Helical Minibinder Variants Against a UPF0102 Protein

A tryptophan, its broad indole ring followed only by a proline, sits at the C-terminal end of the target sequence, from UPF0102 protein A2582_01510 of Candidatus Paceibacterota. The binder is a helical protein of 68 residues. All structures and effects on binding described here come from computation, not experiment.

Target: MTGAIGEQIACDFLVKNGYQILDRNLVFKKHEIDLIALDKRHQELVFVEVKTRQTGQFGNPSNAVGKTKLKSLQYVAQQYLRTTDLRNLYRFDIIAVTPGGVEHFENVTWP

Starting binder: DEALEDFLEFFEIYAERARGYFERFVELLEESEENGEDNDELIQYNLRKTIRLFPFLKQMVVDFIESQ

The predicted pose of the binder on its target:
């Protein structure tokens, strides 16, 4: 499974579950994000990292977010809000795509 | 001190998030009173986020002090 196919699967999953895809594959300087979506139910922007695996399950990814990653994600979010003039609150999610299906880990950066 | 500066920067990120959720919660309550909109799910979402973040912020301070 390629990253491009996994990303499309993640987009289709999000749309089916009440999200609106706003942007894909954004880069601000050296900081990257795979997807940006609007969680219509909570009116919250969601910055999404898509992970693809050939086998197995993902571990709980919220424990893997350290200071450097949080700062990078915060930078991307702030630049996106500034350039789009959006005022929504936001969160960071991970979508894991495997041959067995899609797992959605919501809000991996804070409680 | 690098440790203190890193702590404060990280703490500020979470504090701004807590402030944001609380302000949104208040805003939604005011809208509900003014126009009678049933925003209960959205109100509860922002309240829940607020309630979870404040004890986390407290624990960050405790952990930092104990690490000194």
């Amino acid at each position: 499974m390629t990253g491009a196919i996994g990303e499309q699967i993640a987009c289709d999953f999000l749309v089916k579950n009440g999200y609106q895809i706003l942007d894909r594959n954004l880069v601000f300087k050296k900081h990257e994000i795979d997807l940006i979506a609007l969680d219509k139910r909570h009116q919250e922007l969601v910055f999404v990292e898509v992970k693809t695996r050939q086998t197995g399950q993902f571990g709980n990814p919220s424990n893997a977010v350290g200071k450097t990653k949080l700062k990078s994600l915060q930078y991307v979010a702030q630049q996106y809000l500034r350039t789009t003039d959006l005022r929504n609150l936001y969160r960071f999610d991970i979508i894991a795509v495997t041959p067995g299906g899609v797992e959605h880990f919501e809000n991996v950066t804070w409680p | 001190d690098e440790a203190l500066e890193d702590f404060l920067e990280f703490f500020e990120i979470y504090a701004e998030r807590a402030r944001g959720y609380f302000e949104r919660f208040v805003e939604l309550l005011e809208e509900s009173e003014e126009n009678g909109e049933d925003n209960d799910e959205l109100i509860q979402y922002n309240l829940r986020k607020t309630i979870r973040l404040f004890p986390f912020l407290k624990q960050m301070v405790v952990d930092f002090i104990e690490s000194q």

The binder's first helix runs past the target's Lys67, Leu70, Lys71, Trp110 and Leu89. Its second meets the target's Arg41 through Glu44 and the terminal Pro111. Each variant carries swaps in the binder and is compared with the parent, the best design so far.

Upon Y45Q/K49I, the complex is predicted to form less readily. The binder's Tyr45 rests against the target's His42 and hydrogen bonds to Glu44, whereas glutamine holds neither. Position 49 loses its faint contact with the target's Asn107 and Pro111, and the binder shifts position. The missing ring is a plausible cause, and the starting design remains the parent.

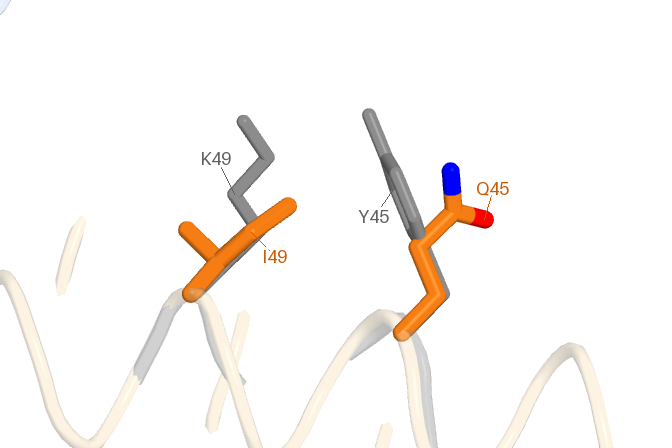
Y45Q/K49I with the old binder laid onto the new pose, old side chains gray and new ones orange; target residues, blue in the close-ups, are too distant to appear here. Here and below, any dashes link polar atoms that lie close in one sampled model; the description keeps to bonds found in a majority of the models.

Modelling of R17L/L42I/L53Q indicates greatly impaired binding. In the parent, Arg17 lies against the target's Tyr90 and Trp110, Leu42 against its His42 and Gln43, and Leu53 against its Pro111. The variant cannot be placed reliably, so the damage cannot be traced to one swap.

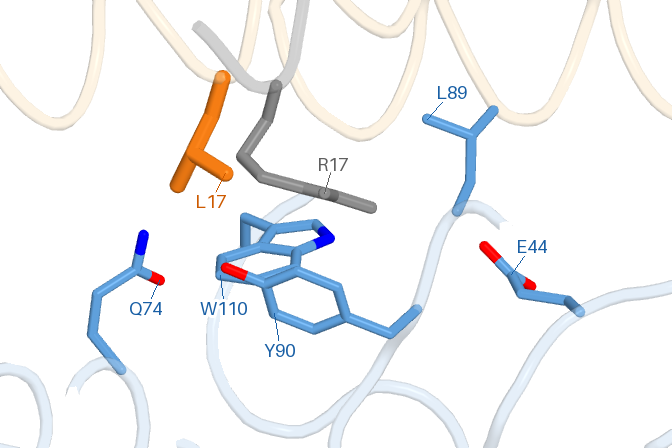
R17L laid onto the parent's pose, near the target's Tyr90 and Trp110.

After F10M/R17E, the binder is expected to lose much affinity, and its position is again uncertain. Flexible methionine replaces a ring that covers the target's Lys67 and Leu70. Glutamate reverses the charge beside the target's Tyr90 and Trp110, where nearby Glu44 might repel it.

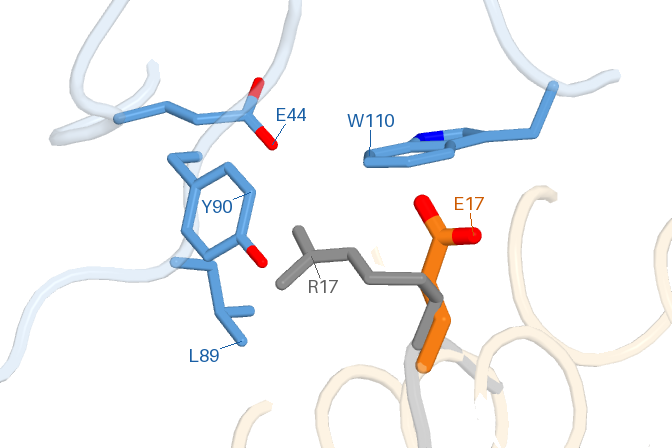
R17E laid onto the parent's pose, with the target's Glu44, Tyr90 and Trp110.

R17Q/T50I makes the binder a poorer predicted partner. Gln17 hydrogen bonds to the backbone of the target's Tyr90 but gives up Trp110, while position 50 makes no lasting contact in either form. The binder's Lys49 gains a salt bridge to the target's Glu44, but its Tyr21, Arg24 and Glu41 each lose interactions. New polar bonds apparently fail to repay those losses.

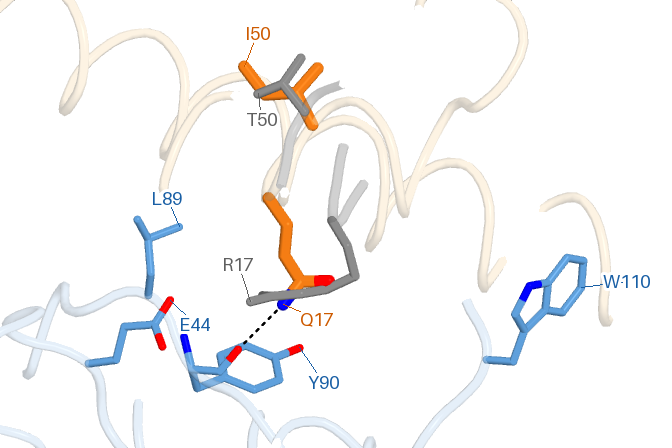
R17Q/T50I beside the target's Glu44, Leu89, Tyr90 and Trp110.

E9D/F10I improves predicted binding. The shorter Asp9 keeps the salt bridge to the target's Lys71, though it loses glutamate's packing there. Ile10 retains phenylalanine's contacts with the target's Lys67 and Leu70 and adds Lys71. A branched aliphatic group may fit well between leucine and the hydrocarbon stems of the lysines, although either swap could supply the gain. This variant becomes the parent.

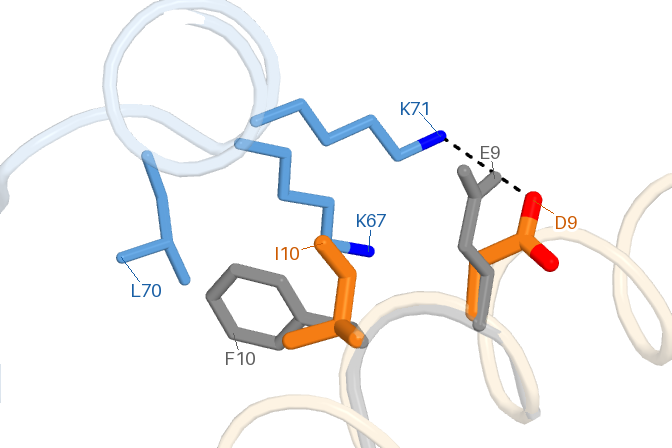
E9D/F10I with the target's Lys67, Leu70 and Lys71.

With Y14V/Y45V/L53F, the modelled complex forms far less readily and has no dependable arrangement. The parent's Tyr14 touches the target's Leu70 and Trp110 and hydrogen bonds to the Thr109 backbone. Valine has neither the reach nor the hydroxyl to stand in for it, or for Tyr45. Phenylalanine also adds bulk where Leu53 meets the target's Pro111.

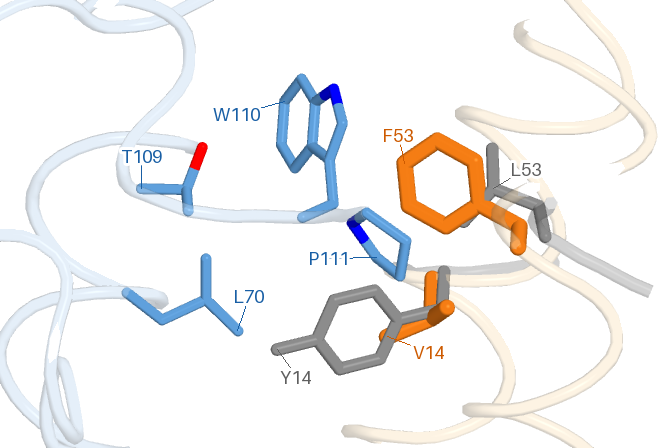
Y14V and L53F laid onto the parent's pose, near the target's Leu70, Thr109, Trp110 and Pro111.

For L42R/L53Y/F56Y, the prediction is impaired binding. Arg42 trades leucine's packing against the target's His42 and Gln43 for a hydrogen bond to the Arg41 backbone. Tyr53 leaves the target's Pro111 and only grazes Trp110, while Tyr56 keeps the proline contact. The binder's Ile13 also loses the target's Leu70, so reduced nonpolar contact is a reasonable explanation.

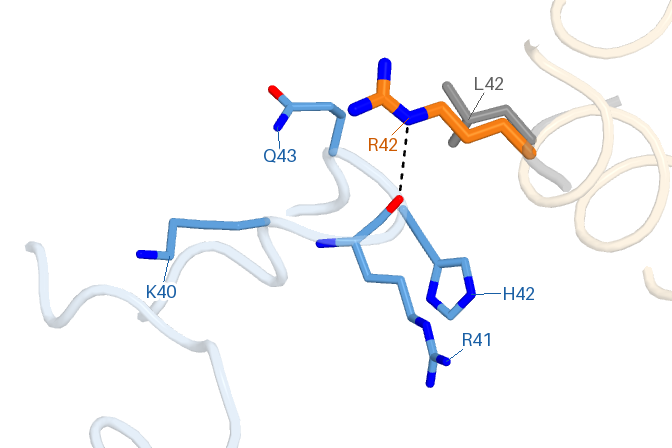
L42R beside the target's Lys40, Arg41, His42 and Gln43.

After I13K/R17M/E41L, a large loss in affinity is predicted, with no reliable placement of the binder. Lysine brings positive charge to where Ile13 nestles against the target's Leu70, Lys71 and Gln74. Methionine removes the charge at position 17, and Leu41 cannot keep glutamate's salt bridge to the target's Arg41.

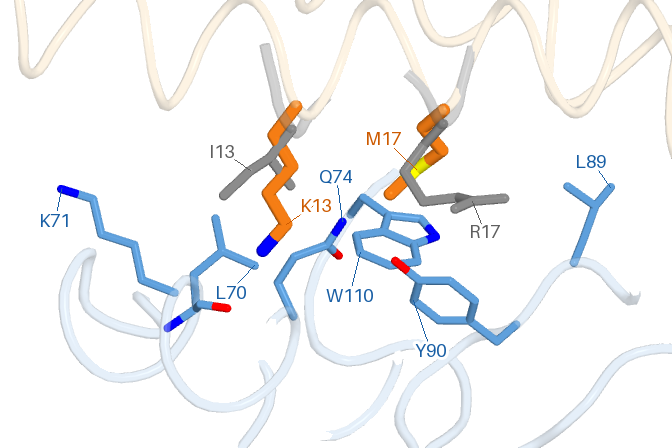
I13K and R17M laid onto the parent's pose, near the target's Leu70, Lys71, Gln74, Tyr90 and Trp110.

I10D/Y45S/F56W is computed to make the binder much worse at holding the target, and no settled pose emerges. Aspartate might seem suited to the target's Lys67 and Lys71, but it replaces an isoleucine that also covers nonpolar Leu70. Ser45 lacks the ring that meets the target's His42, and Trp56 enlarges the group facing its Pro111. Any of these could contribute.

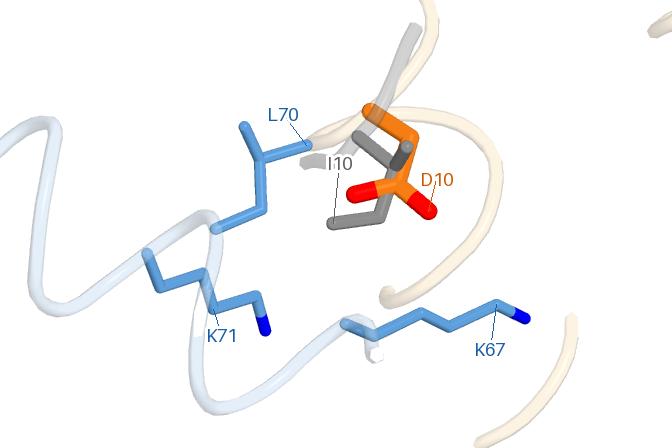
I10D laid onto the parent's pose, with the target's Lys67, Leu70 and Lys71.

L42E/Q44E sharply weakens predicted binding. Glu42 touches and hydrogen bonds to the target's His42 but abandons Gln43, while the binder's position 44 stays out of contact. The binder gains interactions at the target's Thr109 and Trp110, yet its Tyr21 stops packing against the target's Glu44, as does its Glu41 against Arg41.

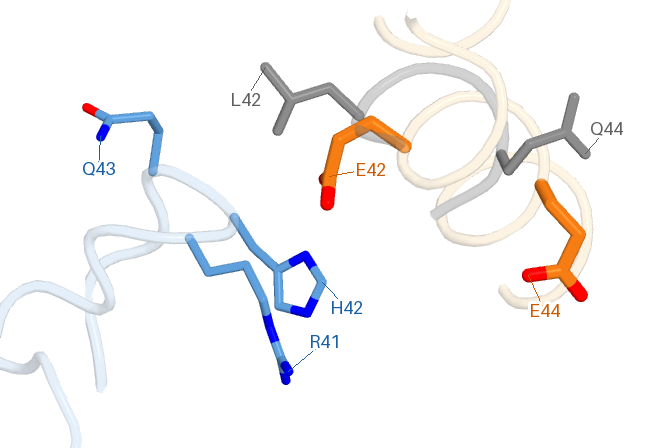
L42E/Q44E near the target's Arg41, His42 and Gln43.

Upon E16Q/L42E, the complex is expected to form far less readily. Gln16 loses glutamate's hydrogen bond to the target's Gln74. Glu42 again bonds to the target's His42, and the binder's Tyr21 and Glu41 lose the same packing despite new contacts elsewhere. This repetition with a different partner swap suggests that glutamate is a poor substitute for Leu42.

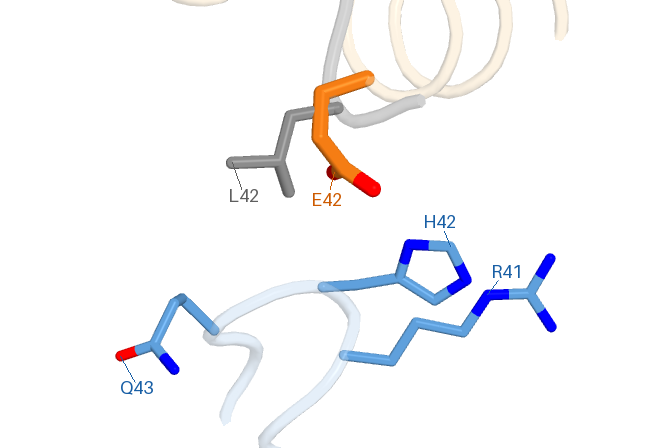
L42E with the target's Arg41, His42 and Gln43.

The model reports greatly impaired binding for I10F/R52H. The restored Phe10 touches the same target residues as isoleucine. His52 leaves the target's Pro111, arginine's partner, for Trp110, and the binder's Arg17 loses the target's Tyr90 as other contacts form around Thr109 to Pro111. The result is consistent with a preference for Ile10, but the contacts do not explain its size.

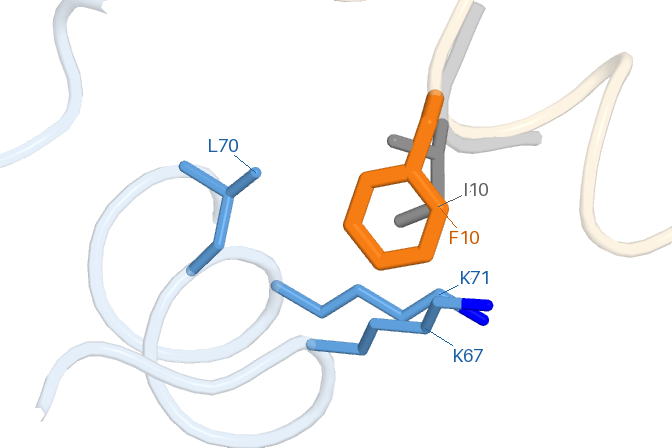
I10F against the target's Lys67, Leu70 and Lys71.

After D9L/Y21F/E41D, computed affinity falls far below the parent's. Leu9 touches the target's Lys71 but cannot form a salt bridge. Phe21 keeps the target's Leu89 but, lacking a hydroxyl, loses Glu44. Asp41 has the same charge as glutamate yet no longer holds the target's Arg41, probably because it is too short. Polar anchors thus vanish along the interface.

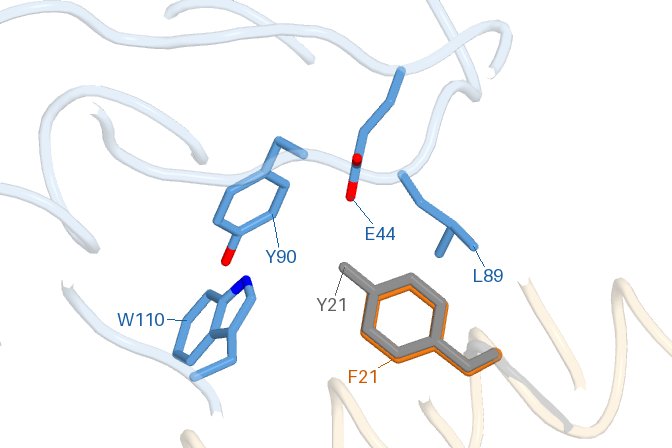
Y21F near the target's Glu44, Leu89, Tyr90 and Trp110.

R17Y/Y21W makes the binder a much poorer partner in the model. Tyr17 keeps arginine's contacts with the target's Tyr90 and Trp110. Trp21 touches the target's Leu89 and Trp110 but loses the hydrogen bond to Glu44, which gains a salt bridge to the binder's Lys49. Both replacements of Tyr21 give up that hydrogen bond, hinting that it matters more than added aromatic surface.

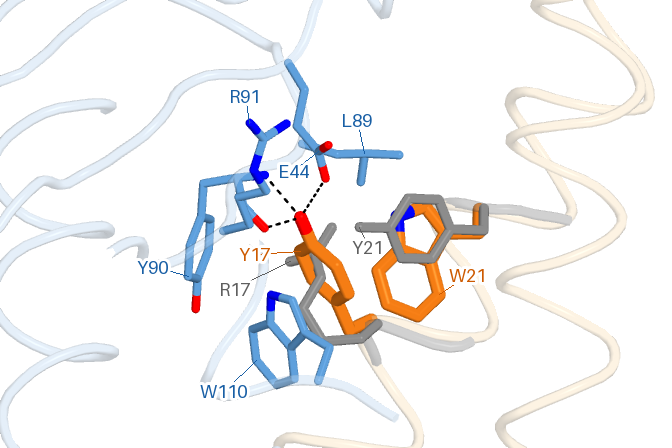
R17Y/Y21W among the target's Glu44, Leu89, Tyr90, Arg91 and Trp110.

R17A/R52T/M60Q strengthens predicted binding. Ala17 releases the target's Tyr90 but still touches Trp110, which now also meets the binder's Ile13 and Tyr21. The binder's Tyr14 loses its bond to the target's Thr109 backbone and gains Pro111. Thr52 keeps arginine's contact with that proline, and position 60 remains outside the interface. Alanine may leave room for its neighbors to close around the indole, though no variant isolates it. This variant becomes the parent.

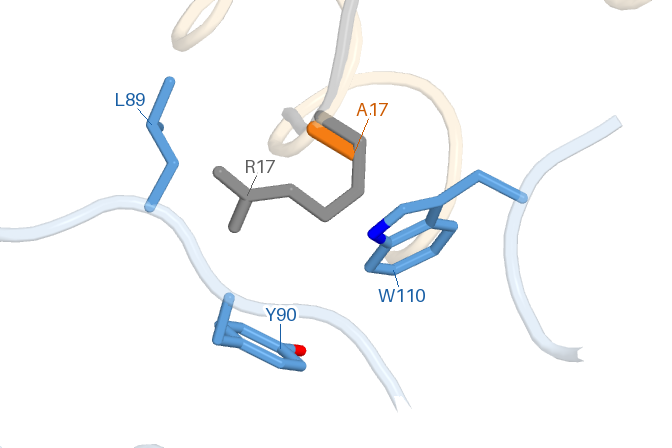
R17A beside the target's Leu89, Tyr90 and Trp110.

With A17R/L42A, the complex is predicted to form far less readily. Arg17 regains the target's Tyr90, but the binder's Tyr21 loses Trp110, as crowding would suggest. Ala42 no longer holds the target's His42 or Gln43, and the binder's Arg24 loses its hydrogen bond to Gln43. A new bond from the binder's Lys49 to the target's Pro111 backbone evidently does not compensate.

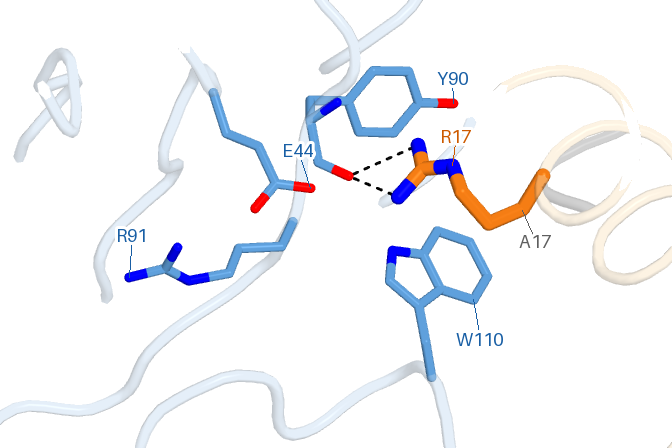
A17R with the target's Glu44, Tyr90, Arg91 and Trp110.

The best design overall carries E9D/F10I/R17A/R52T/M60Q. It is predicted to bind far better than the starting design, and its interface is modelled with confidence.

Final binder: DEALEDFLDIFEIYAEAARGYFERFVELLEESEENGEDNDELIQYNLRKTITLFPFLKQQVVDFIESQ

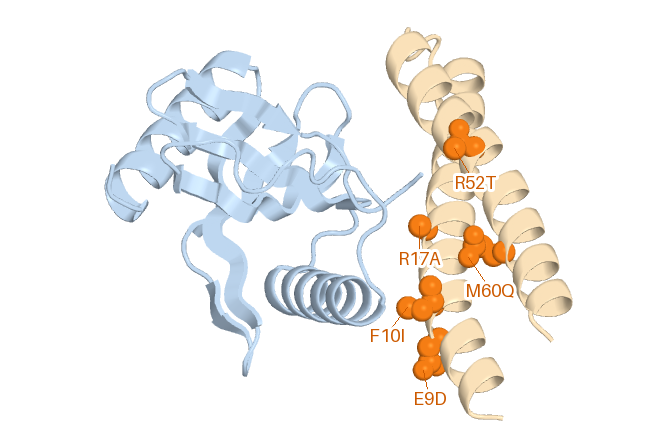
The final complex, target pale blue and binder pale orange, with side chains that differ from the start as orange spheres.

The predictions favor a binder that encloses the target's Trp110 with Ile13, Tyr14 and Tyr21 around a small residue at position 17. They favor aliphatic groups at binder positions 10 and 13 over the target's Leu70, with an acid at 9 for its Lys71. The target's Glu44 is best served by tyrosine hydroxyls at 21 and 45, its Arg41 by a glutamate at 41, and its Gln43 by Arg24 and a nonpolar Leu42. Thr52, Leu53 and Phe56 of the binder cover the target's Pro111.

Because swaps always come in combination, these individual preferences are inferences. The predictions argue against charge at binder positions 10, 13 and 42, removal of the interface tyrosines, larger rings at 53 and 56, and trading established packing for an isolated hydrogen bond.